Editing an antibody Fv against a MarR family regulator

The target is a MarR family transcriptional regulator from Acetobacteraceae, possibly a single domain of it.

Target sequence: MRDGRRDLSARQLGVLTTLALQPELNTIRSLAVHLRVSKPAITRAVDRLEAEGLAKRRPDPKDRRSVCVGISPAGSSYLDDIEVGLLKSTMAEA

Starting Fv, with heavy (H:) and light (L:) chains each numbered sequentially: VH: EVQLVESGGGLVQPGGSLRLSCAASGYTFLDYPIHWVRQAPGKGLEWVARVLPRTGSTSYNQKFKGRFTLSVDNSKNTAYLQMNSLRAEDTAVYYCARGWIDWWGQGTLVTVSS VL: DIQMTQSPSSLSASVGDRVTITCRSSQSLLDYNGYNDLHWYQQKPGKAPKLLIYTATYLASGVPSRFSGSGSGTDFTLTISSLQPEDFATYFCSQNYDIIYTFGQGTKVEIK

The two are predicted to dock like this:
Amino acid sequence: MRDGRRDLSARQLGVLTTLALQPELNTIRSLAVHLRVSKPAITRAVDRLEAEGLAKRRPDPKDRRSVCVGISPAGSSYLDDIEVGLLKSTMAEA
Amino acid sequence: EVQLVESGGGLVQPGGSLRLSCAASGYTFLDYPIHWVRQAPGKGLEWVARVLPRTGSTSYNQKFKGRFTLSVDNSKNTAYLQMNSLRAEDTAVYYCARGWIDWWGQGTLVTVSS
Amino acid sequence: DIQMTQSPSSLSASVGDRVTITCRSSQSLLDYNGYNDLHWYQQKPGKAPKLLIYTATYLASGVPSRFSGSGSGTDFTLTISSLQPEDFATYFCSQNYDIIYTFGQGTKVEIK
């Protein structure tokens, strides 16, 4: 039985992975440039990630009028579970 | 310019219900979570719940599970806290707050007493 | 839940004194983005709390520079370098390391 949270789209997973590996890319604009998709598409992906508790918006420490996106502890665990699941699947095949 | 105005507080008997409102203005409502935080007389602060206006997603302090429901009406830039099965220990000033709890309303008093 | 413990519970000090309040969390608040998810609030009697310091060290808009925050991980400090008469208040720390917020029990600052 697959976990319901494993239903992240490729775009959502791409955003989550970027937040984990390149946290300086923490705005809708920078994520959109990096992933080569529209800002509305990034906004929708971030909205889904926040609704699942995997990411969160926060103030930019240098400009509180701006909002940044960061990975949550649950988001980090989600990525770790994917890595462990992939490893177990590879080991089972062998 | 940011304003959060709570309303709906009052006196209610144990077991009763009350709906609090938080009307927001001066910012883009959809971009920020809304929280409810309460403070019993002479006591500290206690987080109650949060809602993400764009998706309607909610998270609750488990202490209140099943009794309190948080929702939003994005057309009115307003969040609601429906409180059911109220107890004397729920007597508090209830504040709404924005975002990472950086802006607070002035609060609305809820008194649960027979 | 992450427990937040403040010390002292109350203090009395004179105008001009340096005041230090500590906040300890039951686990590290250093998040995966390199920020300490710890915030300080001031609350005067009959008023809503007001944000003073966010993310452990960042001064909120309009807050006098005599206020500063420091610390990382589990131990955090709010410092008022020269206490002023308007600084009579209760001070709270809070955390939002994940979705759930918790608050310290508060520190009441009184002028002698």
């Amino acid at each position: 039985m697959r976990d319901g949270r494993r239903d992240l789209s490729a775009r959502q997973l791409g955003v989550l992975t970027t937040l984990a590996l390149q946290p300086e890319l923490n705005t809708i604009r920078s994520l959109a440039v990096h992933l080569r998709v529209s800002k509305p598409a990034i906004t929708r992906a971030v909205d889904r990630l926040e609704a699942e508790g995997l990411a969160k918006r926060r103030p930019d420490p240098k400009d509180r009028r701006s909002v940044c996106v960061g990975i949550s502890p649950a988001g980090s665990s989600y990525l770790d579970d994917i890595e462990v699941g992939l490893l177990k699947s590879t080991m089972a095949e062998a | 310019e940011v304003q959060l105005v709570e309303s709906g507080g009052g006196l209610v008997q144990p077991g009763g219900s009350l709906r609090l409102s938080c009307a927001a203005s001066g910012y883009t409502f959809l971009d920020y979570p809304i929280h409810w935080v309460r403070q019993a007389p002479g006591k500290g602060l206690e987080w109650v719940a949060r809602v993400l206006p764009r998706t309607g997603s909610t998270s609750y302090n488990q202490k209140f599970k099943g009794r309190f429901t948080l929702s939003v009406d994005n057309s009115k830039n307003t969040a609601y806290l429906q409180m059911n099965s109220l107890r004397a220990e729920d007597t508090a000033v209830y504040y709404c707050a924005r975002g990472w709890i950086d802006w607070w309303g002035q609060g609305t008093l809820v008194t649960v007493s027979s | 839940d992450i427990q937040m413990t403040q010390s002292p519970s109350s203090l009395s000090a004179s105008v001009g004194d340096r005041v230090t309040i500590t906040c300890r969390s039951s686990q590290s608040l250093l998040d995966y983005n390199g920020y300490n998810d710890l915030h300080w609030y001031q609350q005067k009697p009959g008023k809503a709390p007001k944000l003073l310091i966010y993310t452990a060290t960042y001064l909120a808009s309009g807050v006098p520079s005599r206020f500063s925050g420091s610390g990382s991980g589990t131990d955090f400090t709010l410092t008022i370098s020269s206490l002023q008469p308007e600084d009579f208040a209760t001070y709270f720390c809070s955390q939002n390391y994940d979705i759930i917020y918790t608050f310290g029990q508060g520190t009441k600052v009184e002028i002698k």

All structures and binding outcomes here are computed predictions, and none comes from an experiment.

The starting Fv is the first reference, and residues without a prefix belong to the target. The first mutant has tryptophan in place of H:Pro33, a CDR-H1 residue with no lasting target contact. Computed binding is essentially unchanged, and the reference stays. The tryptophan hydrogen-bonds to Glu50 and covers Ala51, but H:Leu52 leaves Glu50 and H:Ser57 loses its packing against Ala51, so the edit seems only to trade contacts.

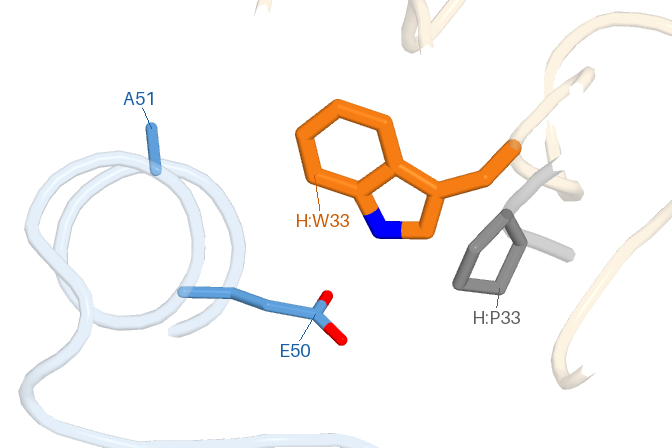
Tryptophan (orange) in place of H:Pro33 (gray), with the target's Glu50 and Ala51 (blue). Only one of the repeated predictions is pictured each time, with dashes for its possible hydrogen bonds; only those that persist from model to model count as bonds in the text.

Next is proline in place of L:Asp37, which forms salt bridges from CDR-L1 to Lys56 and Arg58 on a target strand. The result is a large predicted loss. The complex cannot be modelled reliably. Proline removes the negative charge and may also distort the loop.

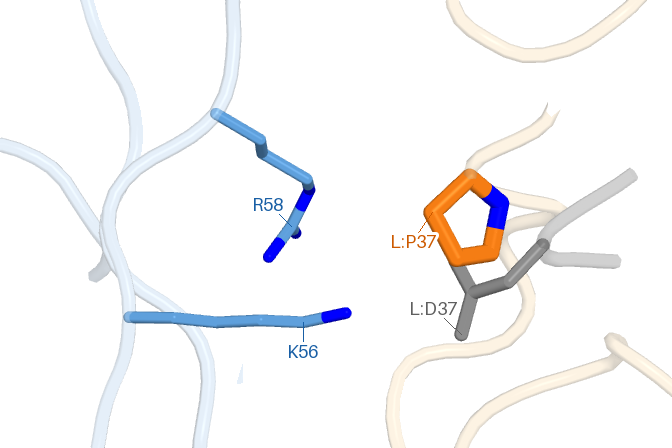
Proline in place of L:Asp37, with Lys56 and Arg58.

Valine in place of L:Asp31 alters another CDR-L1 salt-bridge partner of Arg58. Computed binding goes down. Valine only grazes the arginine, H:Trp100 loses its contact there, and L:Tyr32 slides from Ile71 and Ser72 toward Pro23 and Asn26. The charge pair probably helps hold this loop in position.

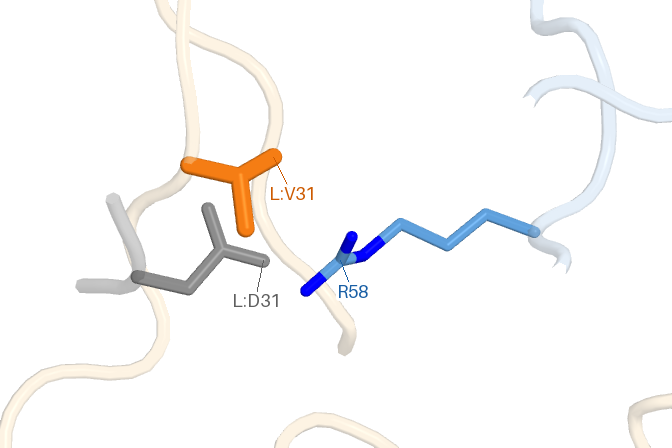
Valine in place of L:Asp31, with Arg58.

Leucine in place of L:Asp37 again changes the partner of Lys56 and Arg58. Computed binding falls sharply, and no dependable arrangement emerges. Leucine lacks proline's backbone constraint, so the missing carboxylate is the likelier cause of both losses.

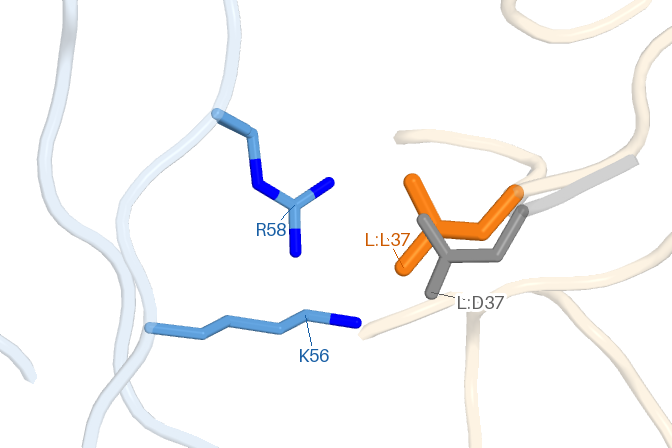
Leucine in place of L:Asp37, laid onto the reference pose, with Lys56 and Arg58.

In CDR-H2, H:Ser57 rests against the helix residue Ala51 and hydrogen-bonds to its backbone. Lysine in place of this serine gives a predicted loss. It still touches Ala51, but the hydrogen bond is gone, presumably because its amine sits too far out along the side chain.

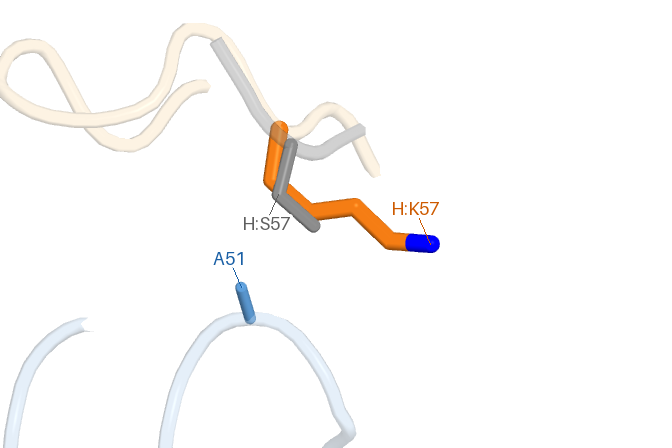
Lysine in place of H:Ser57, with Ala51.

The next mutant has arginine in place of L:Asn33, a CDR-L1 residue that lightly brushes Pro23, Arg58, Gly70 and Ile71. Computed binding goes down. The new arginine reaches Cys68 and the Pro59 backbone but brings its positive charge against Arg58. The Fv shifts, and L:Tyr32 leaves Ile71, Ser72 and Pro73. Repulsion and displacement plausibly outweigh the added contacts.

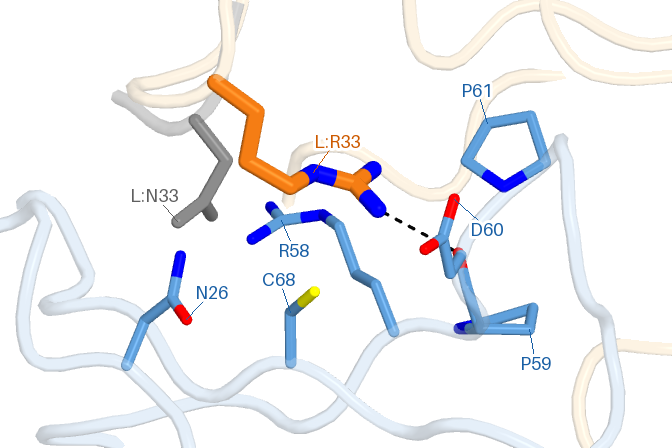
Arginine in place of L:Asn33, with the old binder laid onto the new pose, near Arg58, Pro59 and Cys68.

Asparagine in place of H:Leu52 changes a CDR-H2 side chain that lies against Glu50. The predicted loss is large, and the Fv's placement becomes uncertain. Leucine may be supplying a close nonpolar fit to the glutamate's carbon stem that a small amide cannot match.

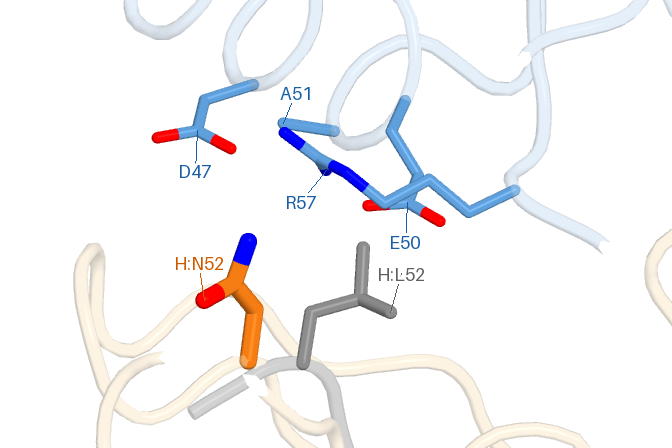
Asparagine in place of H:Leu52, with Asp47, Glu50, Ala51 and Arg57.

H:Tyr32, in CDR-H1, leans on Val67. With leucine in place of this tyrosine, computed binding goes down. Leucine hardly reaches the valine, suggesting that a nonpolar side chain also needs enough length here.

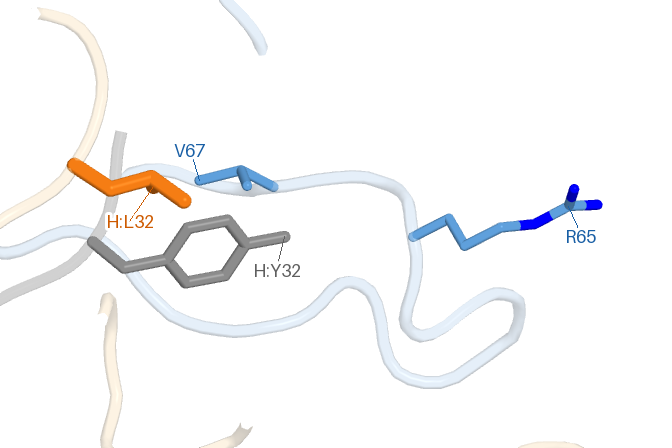
Leucine in place of H:Tyr32, with Arg65 and Val67.

Asparagine in place of H:Tyr32 changes the same Val67 contact. This time the predicted loss is large. Asparagine keeps no stable hold on the target, and L:Tyr54 also lets go of Pro61. The order of tyrosine, leucine and asparagine fits a need for nonpolar surface that reaches Val67.

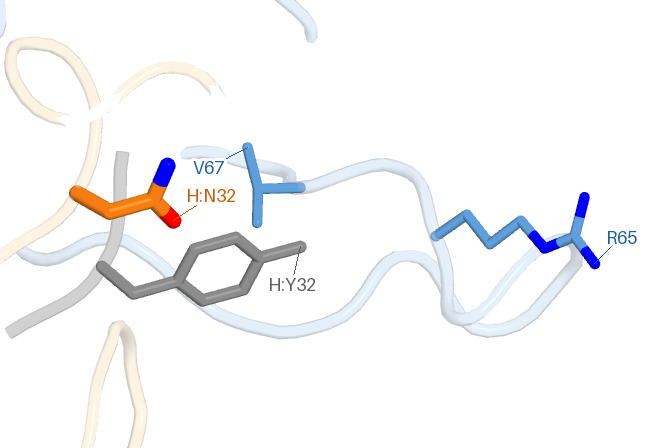
Asparagine in place of H:Tyr32, with Arg65 and Val67.

Next comes proline in place of H:Arg54, a CDR-H2 residue that meets Asp47 through packing and a salt bridge while lying near the like-charged Arg57. Computed binding holds level, and the edit is not kept. Proline still touches Asp47. Losing the attraction may be offset by losing the repulsion.

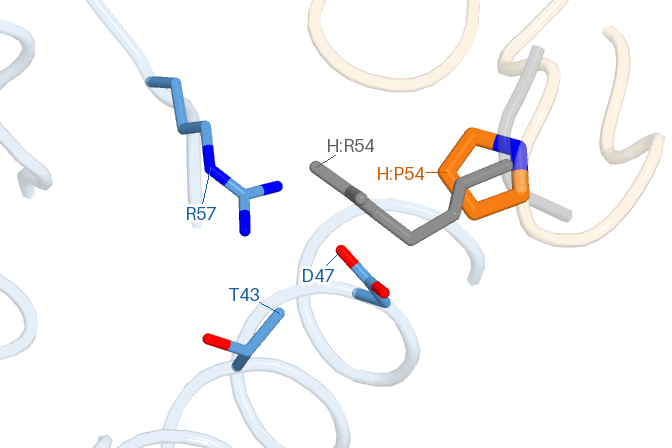
Proline in place of H:Arg54, with Thr43, Asp47 and Arg57.

Glutamate in place of L:Tyr101 changes a CDR-L3 residue that has no persistent contact with the target. Computed binding goes up, and this mutant becomes the reference. The glutamate makes no persistent contact either. Elsewhere, L:Thr55 gains Pro61 and L:Tyr54 loses Pro59. These contacts do not explain the gain, though longer-range attraction to the basic target surface is possible.

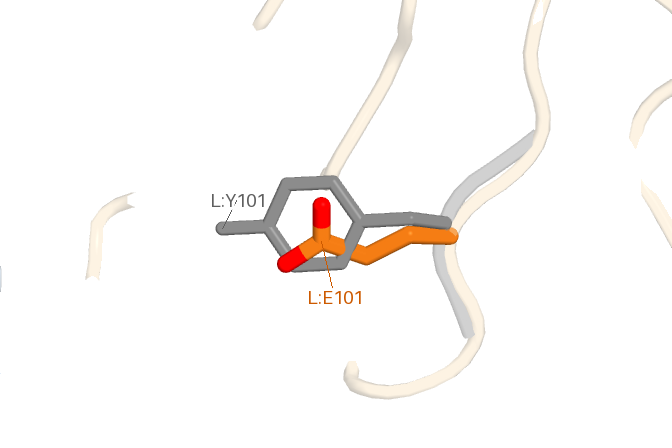
Glutamate in place of L:Tyr101, with no target residue near enough to draw.

In the new reference, L:Asn33 hydrogen-bonds to the Pro23 backbone. Glutamine in place of this asparagine leaves computed binding about where it was, so asparagine stays. The longer amide bonds to Arg58 and the Val69 backbone instead. Unlike arginine, it brings no positive charge, which may be why it is tolerated.

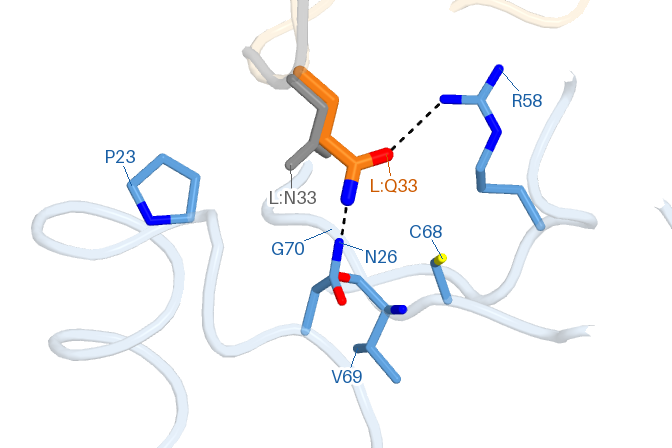
Glutamine in place of L:Asn33, with Pro23, Arg58 and Val69.

The next edit is aspartate in place of L:Asn96, a CDR-L3 residue with a backbone hydrogen bond to Lys56. It brings a predicted gain and joins L:Glu101 in the reference. Aspartate keeps that bond and adds both a backbone hydrogen bond and a salt bridge to Arg58. The backbone bond of L:Tyr97 moves from Lys56 to Arg58, L:Asp98 picks up Lys56, and L:Asp37 gives up its Lys56 bridge while drawing against Arg58. Adding negative charge beside this arginine, with almost no change of shape, probably accounts for the gain.

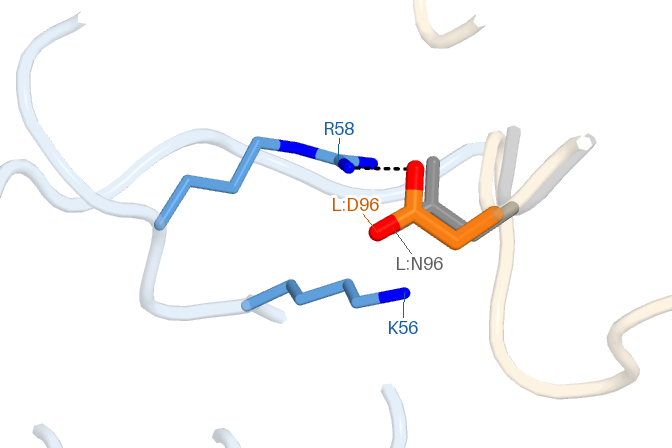
Aspartate in place of L:Asn96, with Lys56 and Arg58.

Glutamate in place of H:Asp102 lengthens the CDR-H3 residue that forms a salt bridge with Arg64. There is no clear change in computed binding, and aspartate is retained. The bridge survives, perhaps because an arginine on a loop can adjust to either length.

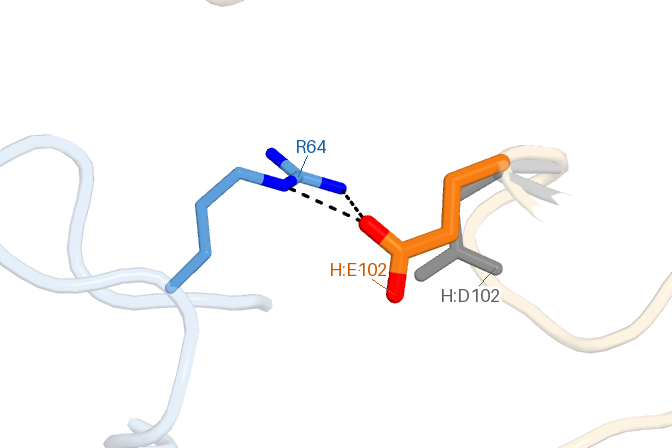
Glutamate in place of H:Asp102, with Arg64.

Threonine in place of H:Ser57 adds a methyl group to the residue bonded to the Ala51 backbone. A predicted loss follows. Threonine touches Ala51 without the hydrogen bond, and L:Tyr58 loses contact with Lys62. The branch may keep the hydroxyl from turning toward the backbone.

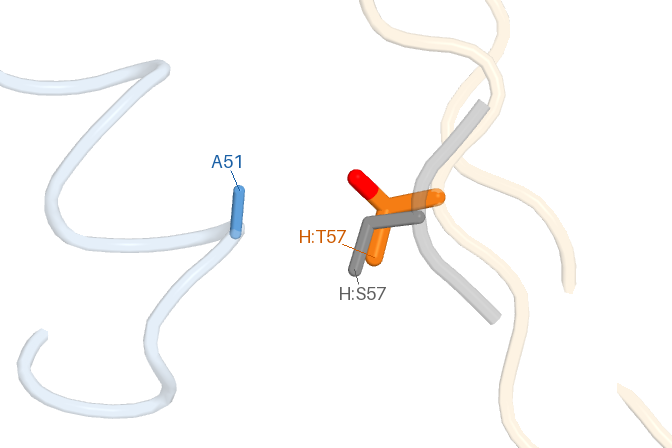
Threonine in place of H:Ser57, with Ala51.

With phenylalanine in place of H:Ser57, the same Ala51 partner becomes aromatic. Computed binding goes down. The ring lies against Ala51 but cannot supply the hydrogen bond, and the L:Asp96 bridge to Arg58 disappears too. Every replacement here loses serine's bond, making it the likely common cause.

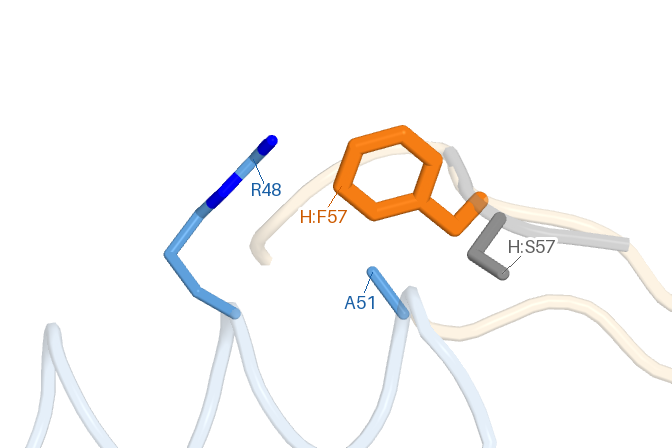
Phenylalanine in place of H:Ser57, with Arg48 and Ala51.

Tyrosine in place of H:Leu52 enlarges the side chain against Glu50. The mutant shows a large predicted loss. Tyrosine keeps that contact, but in CDR-L3, L:Tyr97 loses its backbone bond to Arg58 and L:Asp98 leaves Pro73. The ring may nudge the whole Fv. Taken with the asparagine result, this suggests that both size and nonpolar character matter.

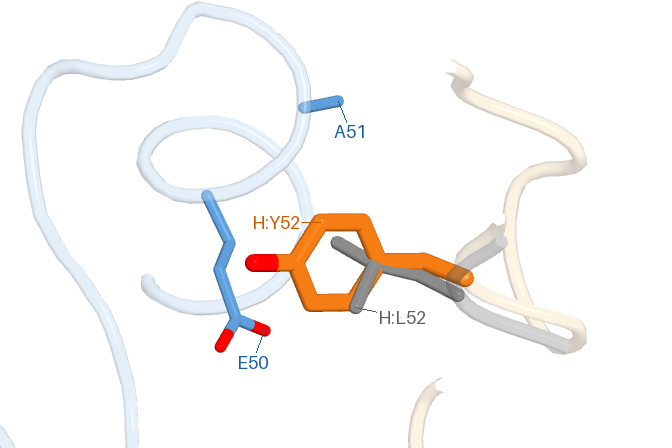
Tyrosine in place of H:Leu52, with Glu50 and Ala51.

Tyrosine in place of H:Arg54 changes the residue that bridges to Asp47 and sits near Arg57. Computed binding drops steeply, and no trustworthy model of the complex results. Proline was tolerated on the earlier reference without the bridge, so a poor fit of the bulky ring is a likelier cause than lost charge alone.

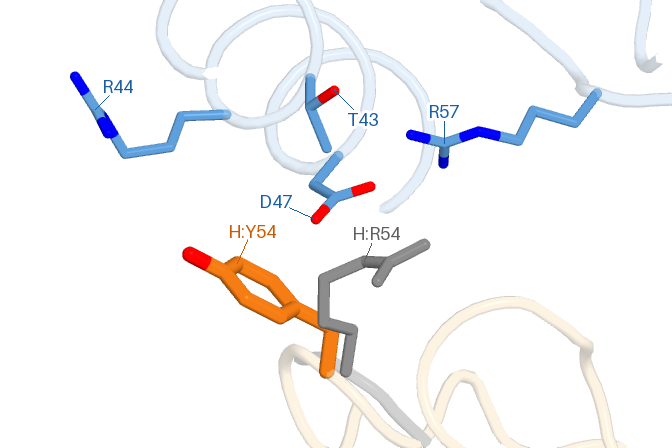
Tyrosine in place of H:Arg54, with Thr43, Arg44, Asp47 and Arg57.

The best design overall carries glutamate in place of L:Tyr101 and aspartate in place of L:Asn96. Its interface is modelled with confidence, and it shows a large predicted gain over the start.

Final Fv: VH: EVQLVESGGGLVQPGGSLRLSCAASGYTFLDYPIHWVRQAPGKGLEWVARVLPRTGSTSYNQKFKGRFTLSVDNSKNTAYLQMNSLRAEDTAVYYCARGWIDWWGQGTLVTVSS VL: DIQMTQSPSSLSASVGDRVTITCRSSQSLLDYNGYNDLHWYQQKPGKAPKLLIYTATYLASGVPSRFSGSGSGTDFTLTISSLQPEDFATYFCSQDYDIIETFGQGTKVEIK

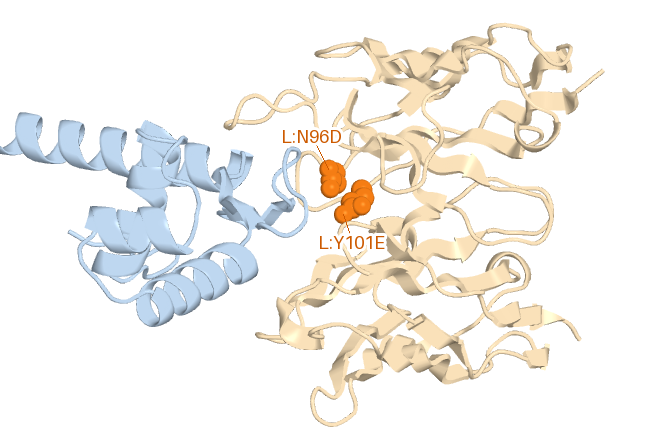
The final complex, with the target in pale blue, the binder in pale orange and the changed side chains as orange spheres.

The predictions favor a binder that surrounds the target's Arg58 with negative charge, from aspartates at L:31, L:37 and L:96, while the CDR-L3 backbone bonds to Lys56 and Arg58. They also favor glutamate at L:101, for reasons that remain unclear. Either acid at H:102 can serve Arg64, and either neutral amide suits L:33.

Around these charges, the favored side chains fit closely: tyrosine at H:32 to reach Val67, leucine at H:52 against Glu50, and serine at H:57 to bond with the Ala51 backbone. H:Trp100 over Arg57 to Pro59, L:Tyr32 along Ile71 to Pro73, and L:Tyr54 at Pro61 also carry the modelled interface, though none was edited.

The predictions argue against removing the acids around Arg58, putting a positive charge beside it, shortening H:Tyr32, making H:52 small and polar, enlarging H:Ser57, or placing tyrosine at H:52 or H:54. An added contact offers little when it displaces those already there.